# Substitutions in a minibinder against a peptidase C39-like domain-containing protein

The binder covers a surface of β-strands and adjoining loops on a bacterial peptidase C39-like domain-containing protein. Two binder helices lie across this patch, which mixes hydrophobic and charged side chains and includes both ends of the target chain.

Target sequence: MAEDFRHVGWNYVKDNILADNVVIIWGNYHQNPQALIWQTSEGANVLGFIGEHTYIVLGWEGDPNHPDQVILLDPMRGRLKMSYADFMRNWSFLDYSGVVVK

Starting binder sequence: DNYDFNEEESIEDGKIAYKIIARAIEQNPELGKRVFLSYFSQILMLIKVYKPSKKFIRLLKKYVRTLLKLLLKKGVKFSKKELKAIEKFLN

Folding the sequences together gives this model.
């Protein structure tokens, strides 16, 4: 059954890929997105980022526990690679969220 | 952030993405709707930025139409605003 997730780490993605599940993540079109601060009706500040973007995680290169590159499928850009650091930062903008498809 | 749009590679990659989204809809229709709407927004951005061929746009319309039909068959509800945007793209 497909399930959403948030606030997880790379091992969650890696373990699902090794289990032959598909991992979709939500990040950003930009590596350095424009931050926006919105106020709730109660006056609390909420941090947001323009450019929510869906990637499918296809795999990685290097150490499975801390890869050199993460291999992604982007419907706009095709297959692309991000360094582990760039991937983790990109993924953080939407709180390490995504969907596992079994 | 070095990328180029390659339409031929994006045809094959688009098929993969379409199949995965369809699987998500079958397994969890409401979650599949969220994935579908994100995919739809990305298609609109792709068309605006890269202005792909009419043939490629027809393929994308086919995927969106099929996924929308699947979501509706599963009982997923869409707002009037959502349907208007999708129908505008499909027509």
């Amino acid at each position: 059954m497909a399930e959403d997730f948030r606030h997880v780490g790379w091992n969650y993605v890696k373990d699902n890929i090794l289990a032959d599940n598909v991992v979709i993540i939500w990040g950003n079109y930009h590596q350095n997105p424009q931050a926006l601060i919105w106020q709730t009706s109660e006056g609390a500040n909420v941090l947001g980022f323009i450019g929510e973007h869906t990637y499918i995680v296809l795999g990685w290169e290097g150490d499975p526990n801390h890869p050199d590159q993460v291999i992604l499928l982007d419907p706009m850009r095709g297959r692309l690679k991000m360094s582990y650091a760039d991937f983790m930062r990109n993924w953080s903008f939407l709180d390490y969220s995504g969907v596992v498809v079994k | 952030d070095n990328y180029d749009f390659n339409e031929e590679e994006s045809i094959e990659d688009g098929k993969i993405a379409y199949k995965i989204i369809a699987r998500a809809i079958e397994q969890n229709p409401e979650l599949g709707k969220r994935v579908f709407l994100s995919y739809f927004s990305q298609i609109l951005m792709l068309i605006k930025v890269y202005k792909p061929s009419k043939k490629f746009i027809r393929l994308l319309k086919k995927y969106v139409r099929t996924l929308l039909k699947l979501l509706l068959k599963k009982g997923v509800k869409f707002s009037k605003k959502e349907l208007k945007a999708i129908e505008k793209f499909l027509n």

All structures and binding effects described here are computed and would need to be confirmed by experiment. Each step makes substitutions in the parent sequence, meaning the best binder up to that point.

## Step 1

With Tyr3→Gly, Asp13→His and Val35→Thr, the binder is predicted to bind much worse. His13 still touches target Arg79 but lacks the aspartate's salt bridge and backbone hydrogen bond. Gly3 and Thr35 only graze target Arg77 and Val99, respectively. Any of these losses could contribute.

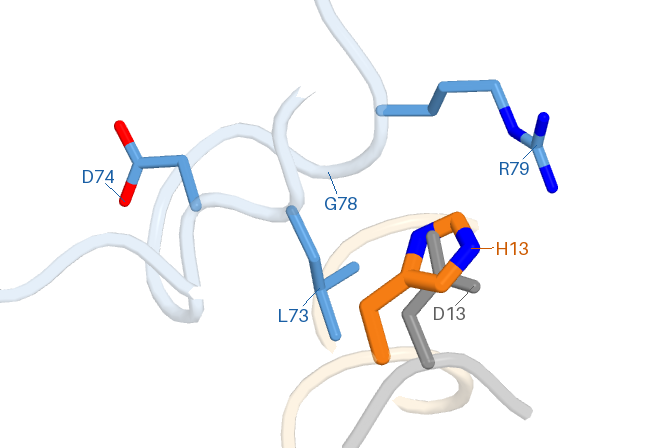
Asp13→His beside target Leu73, Gly78 and Arg79, with the old side chain gray, the new one orange and target residues blue. Throughout, dashed lines are the polar contacts of just the one model drawn; the discussion ignores those that don't recur across predictions.

## Step 2

Arg34→Tyr, Met45→Leu and Tyr50→Val weaken the modelled interaction. Tyr34, in the second helix, stays against target Trp26 but cannot replace the salt bridge to target Glu52. The other two positions have little contact with the target, so the lost charge is a plausible cause.

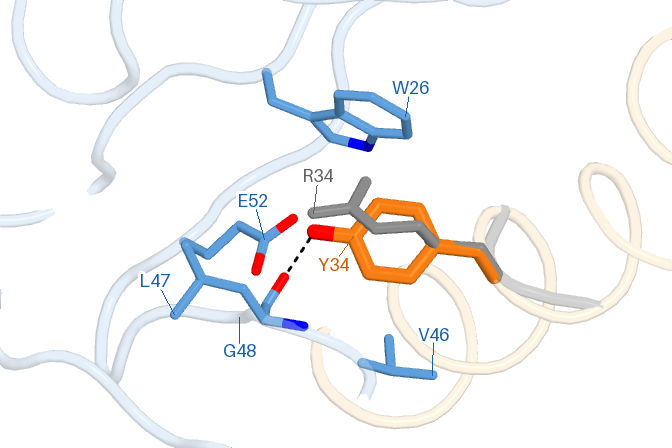
Arg34→Tyr near target Trp26 and Glu52, with the old binder superimposed on the new pose.

## Step 3

Combining Arg23→Ile, Asn28→Ile and Leu31→Ser makes predicted binding much worse, and the variant cannot be placed reliably. In the parent sequence, Arg23 and Asn28 hydrogen-bond to the backbones of target Lys102 and Ala2, while Leu31 rests on target residues 2–4 and Val99. Isoleucine side chains cannot form those bonds, and serine offers little hydrophobic surface.

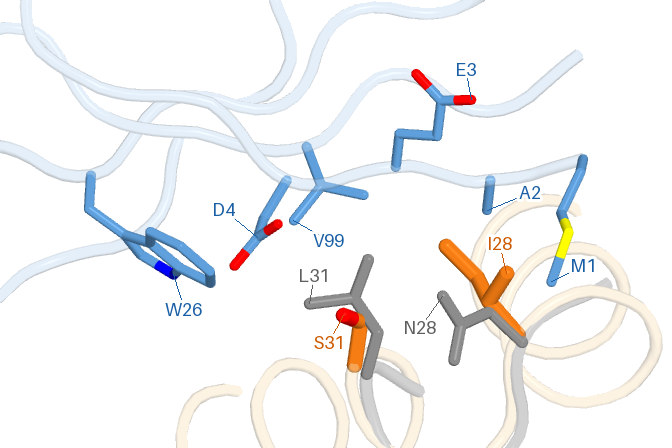
Leu31→Ser and Asn28→Ile near target Ala2, Glu3, Asp4 and Val99, with the variant superimposed on the earlier pose.

## Step 4

After Arg23→Val, Leu31→Met and Met45→Ser, the modelled interaction gets much weaker. The binding geometry is too uncertain to assign new contacts. Met45 has no consistent target contact in the parent sequence, which casts suspicion on positions 23 and 31, beside the target's termini.

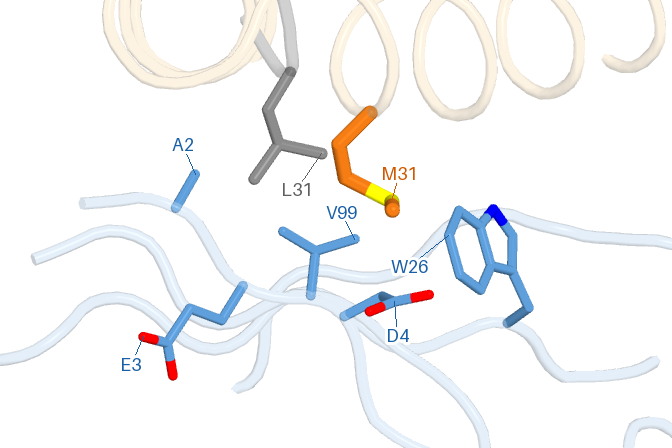
Leu31→Met near target Ala2, Glu3, Asp4 and Val99.

## Step 5

The variant carrying Ala17→Tyr, Arg23→Met and Gln27→Ile is predicted to bind much worse. Tyr17 reaches further than alanine, hydrogen-bonding to target Thr54 and contacting target Ile56, Leu73 and Pro75. However, positions 23 and 27 give up their hydrogen bonds to the target's terminal backbone, and binder Asp13 loses its salt bridge. These losses may outweigh the added packing.

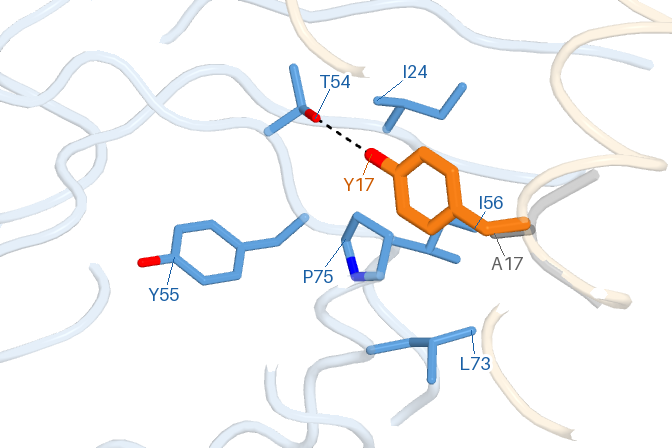
Ala17→Tyr among target Thr54, Ile56, Leu73 and Pro75.

## Step 6

Gln27→Glu, Asn28→Ser and Leu31→Val give a weaker modelled interaction. A hydrogen bond to the backbone of target Met1 appears, but those from positions 27 and 28 to target Ala2 disappear, as does the one from position 27 to target Lys102. The shorter Val31 also loses target Ala2 and Asp4. Even conservative changes seem to loosen this region.

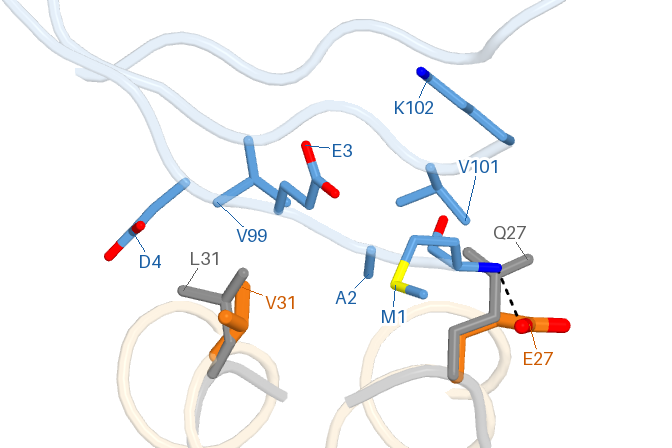
Gln27→Glu and Leu31→Val near target Met1, Ala2, Val99 and Lys102.

## Step 7

Leu46→Met makes the modelled interaction much stronger and is carried forward into the parent sequence. Both side chains lie against target Met76, so the direct contact does not explain the gain. Elsewhere, binder Val49 now meets target Met76, binder Val35 meets target Ile24, and binder Gln42 hydrogen-bonds to target Asp74. Flexible, unbranched methionine may let the second helix settle more closely.

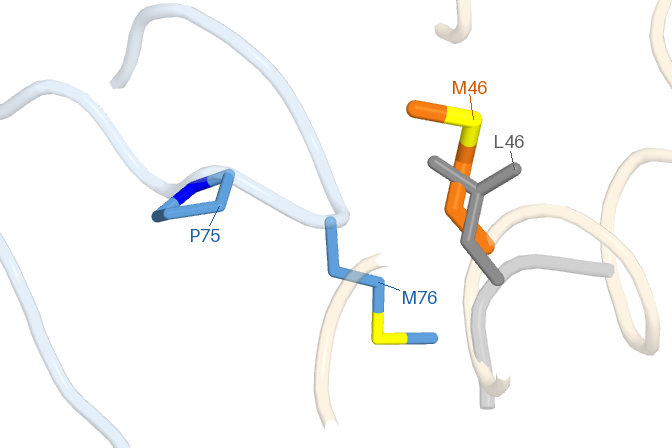
Leu46→Met beside target Pro75 and Met76.

## Step 8

With Ser10→Arg, Asp13→Asn and Val35→Ile, predicted binding is much worse. Arg10 gains a hydrogen bond to the backbone of target Met76, and Ile35 adds contact with target Val99. Neutral Asn13, however, cannot form the salt bridge to target Arg79, and binder Val49 and Tyr50 lose contact with target Met76.

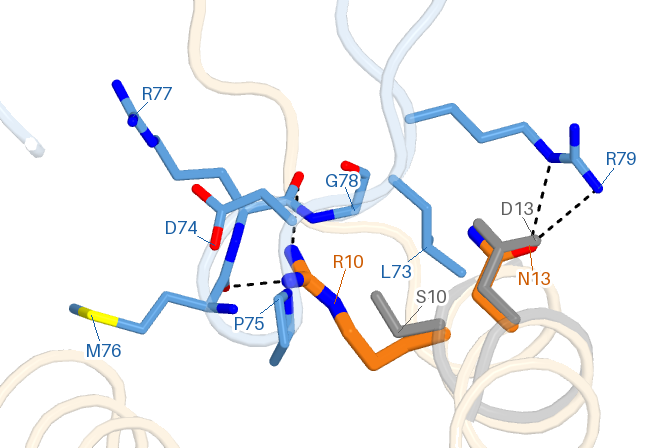
Asp13→Asn and Ser10→Arg near target Leu73, Met76 and Arg79.

## Step 9

Asp13→Asn alone leaves the modelled interaction much weaker. Asparagine is about the size of aspartate and still touches target Leu73, but the salt bridge to target Arg79 is gone, along with some contacts from binder Val35 and Gln42. This points to a need for negative charge here, and could account for much of the loss in step 8.

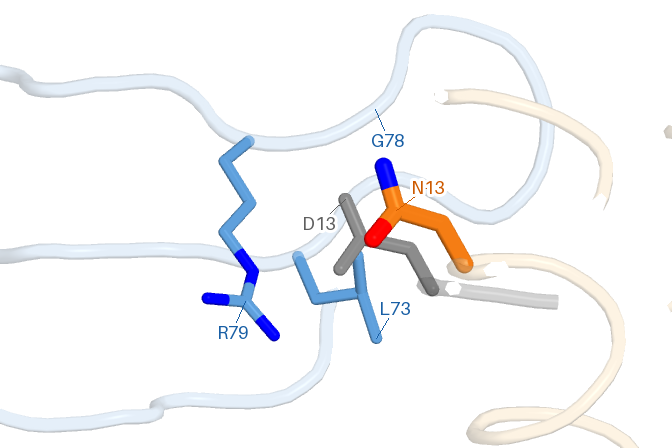
Asp13→Asn beside target Leu73, Gly78 and Arg79.

## Step 10

Asp1→Tyr, Arg34→Phe and Val35→Gln yield a variant predicted to bind much worse, with no dependable placement on the target. In the parent sequence, Asp1 scarcely reaches the target, Arg34 now pairs with target Asp4, and Val35 sits on target Ile24. Removing the positive charge and putting an amide on a hydrophobic patch could both be costly.

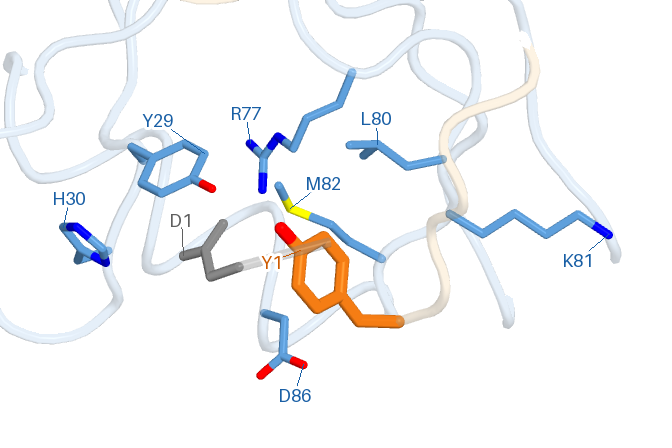
Asp1→Tyr near target Tyr29, His30 and Arg77, with the variant superimposed on the earlier pose.

## Step 11

Arg34→Lys weakens the modelled interaction. Lysine keeps the positive charge and the contact with target Trp26, yet makes no salt bridge to target Asp4. Arginine's longer reach and broad guanidinium group probably matter in addition to its charge.

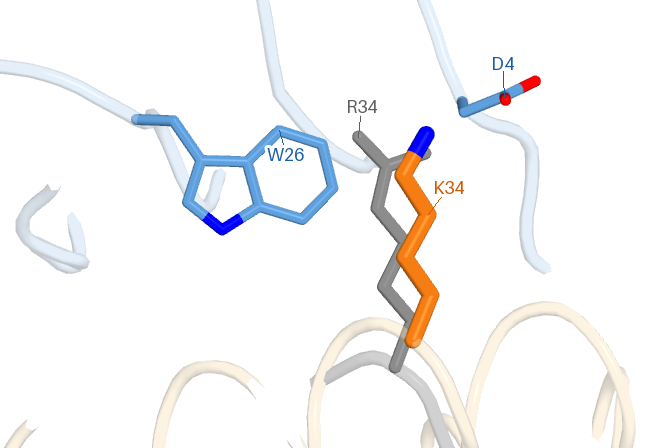
Arg34→Lys beside target Asp4 and Trp26.

## Step 12

With Ser10→Gln, Ala17→Trp and Tyr39→Trp, the binder is predicted to bind better, and all three substitutions enter the parent sequence. Where alanine made only glancing contact, Trp17 spreads over target Thr54, Tyr55, Ile56, Leu73 and Pro75. Trp39 remains on target Pro75, and Gln10 adds a hydrogen bond to the backbone of target Met76. Filling the space at position 17 is a plausible source of the gain, although this step does not separate the three effects.

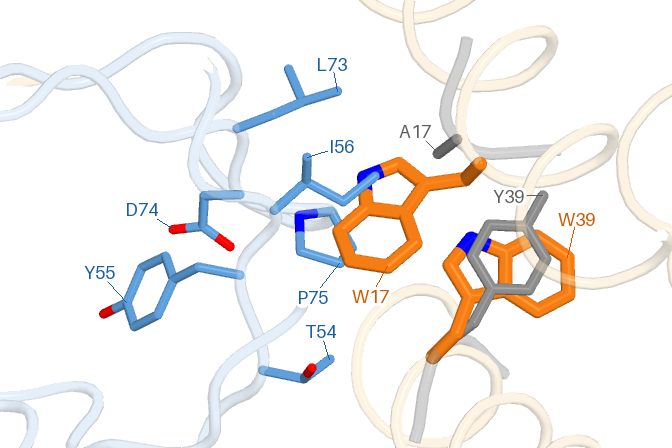
Ala17→Trp and Tyr39→Trp near target Thr54, Tyr55, Ile56, Leu73 and Pro75.

## Step 13

The modelled interaction gets its next change from Trp39→Phe, which makes it weaker. Phe39 keeps target Pro75 and adds target Thr54 and Ile56, but binder Trp17 loses target Thr54, Tyr55 and Ile56. The two rings appear to share one patch, and tryptophan at position 39 may hold Trp17 in a more favorable place.

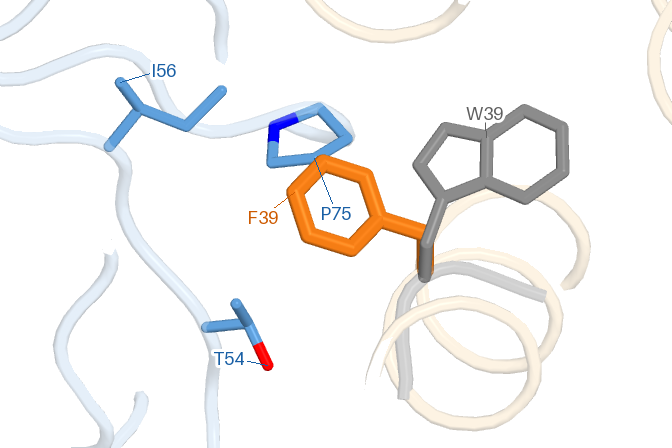
Trp39→Phe beside target Thr54, Ile56 and Pro75.

## Step 14

Gln10→Met leaves predicted binding about the same, and the parent sequence is retained. The hydrogen bond to the backbone of target Met76 gives way to packing against that residue, suggesting that either kind of contact is acceptable here.

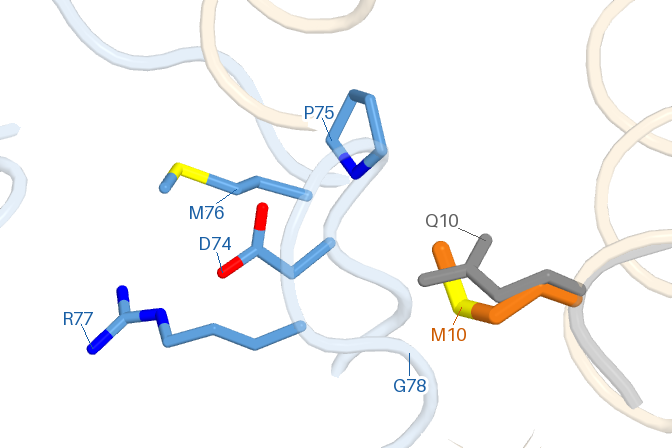
Gln10→Met near target Met76, Arg77 and Gly78.

## Step 15

The combination of Gln27→Ile, Asn28→Phe and Val49→Leu is predicted to bind worse. Leu49 preserves the contact with target Met76. Positions 27 and 28 lose their hydrogen bonds to the target backbone at Ala2 and Lys102, and Phe28 hardly engages the surface. Hydrophobic bulk seems a poor replacement for these amides.

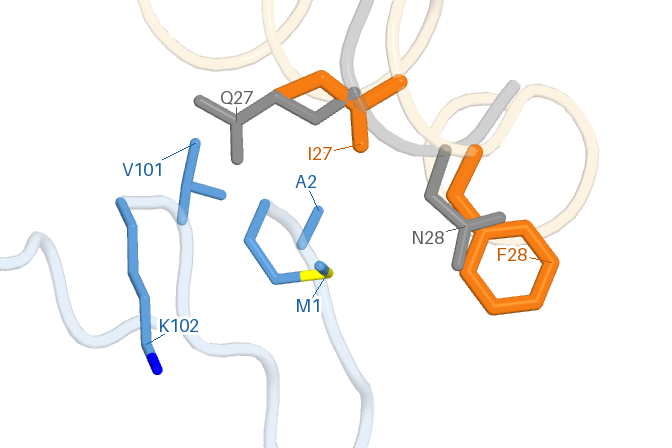
Gln27→Ile and Asn28→Phe near target Met1, Ala2, Val101 and Lys102.

## Step 16

After Gln42→Ala, the modelled interaction is essentially unchanged, and the parent sequence keeps glutamine. Alanine retains contact with target Pro75 but gives up the hydrogen bonds to target His53 and Thr54. Those bonds may barely repay the cost of displacing water, or a regained salt bridge from binder Arg34 to target Asp4 may compensate.

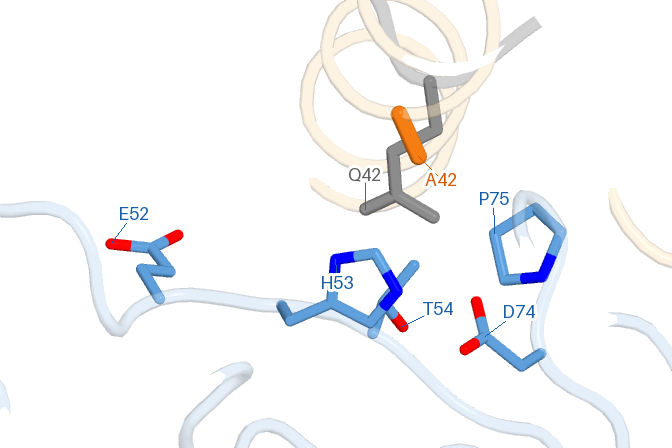
Gln42→Ala near target His53, Thr54 and Pro75.

## The final design

The best design is that of step 12, which carries Ser10→Gln, Ala17→Trp, Tyr39→Trp and Leu46→Met. It is predicted to bind much better than the starting binder.

Final binder sequence: DNYDFNEEEQIEDGKIWYKIIARAIEQNPELGKRVFLSWFSQILMMIKVYKPSKKFIRLLKKYVRTLLKLLLKKGVKFSKKELKAIEKFLN

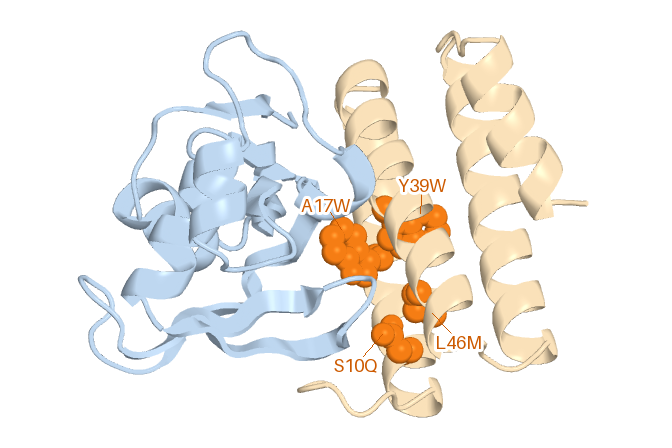
The final complex, with the target pale blue, the binder pale orange and side chains that differ from the start as orange spheres.

## What this target wants from a binder

The predictions favor a well-filled hydrophobic center. Binder Trp17 and Trp39 cover the patch around target Pro75, binder Ile20 and Val35 rest on the strands around target Ile24, and binder Met46 meets target Met76. Single substitutions support methionine over leucine at position 46 and tryptophan over phenylalanine at position 39, whereas the case for Trp17 is indirect.

Around this center, the predictions favor aspartate at binder position 13, facing target Arg79, and arginine at position 34, near target Trp26 and its acidic neighbors. They also favor keeping binder Arg23, Gln27 and Asn28 as hydrogen-bonding partners for the target's termini, with Leu31 alongside, although these were changed only in groups. Binder positions 10 and 42 tolerate methionine and alanine, respectively. The changes to avoid, on these predictions, are neutralizing Asp13, replacing Arg34 even with lysine, and trading the terminal hydrogen bonds for hydrophobic side chains.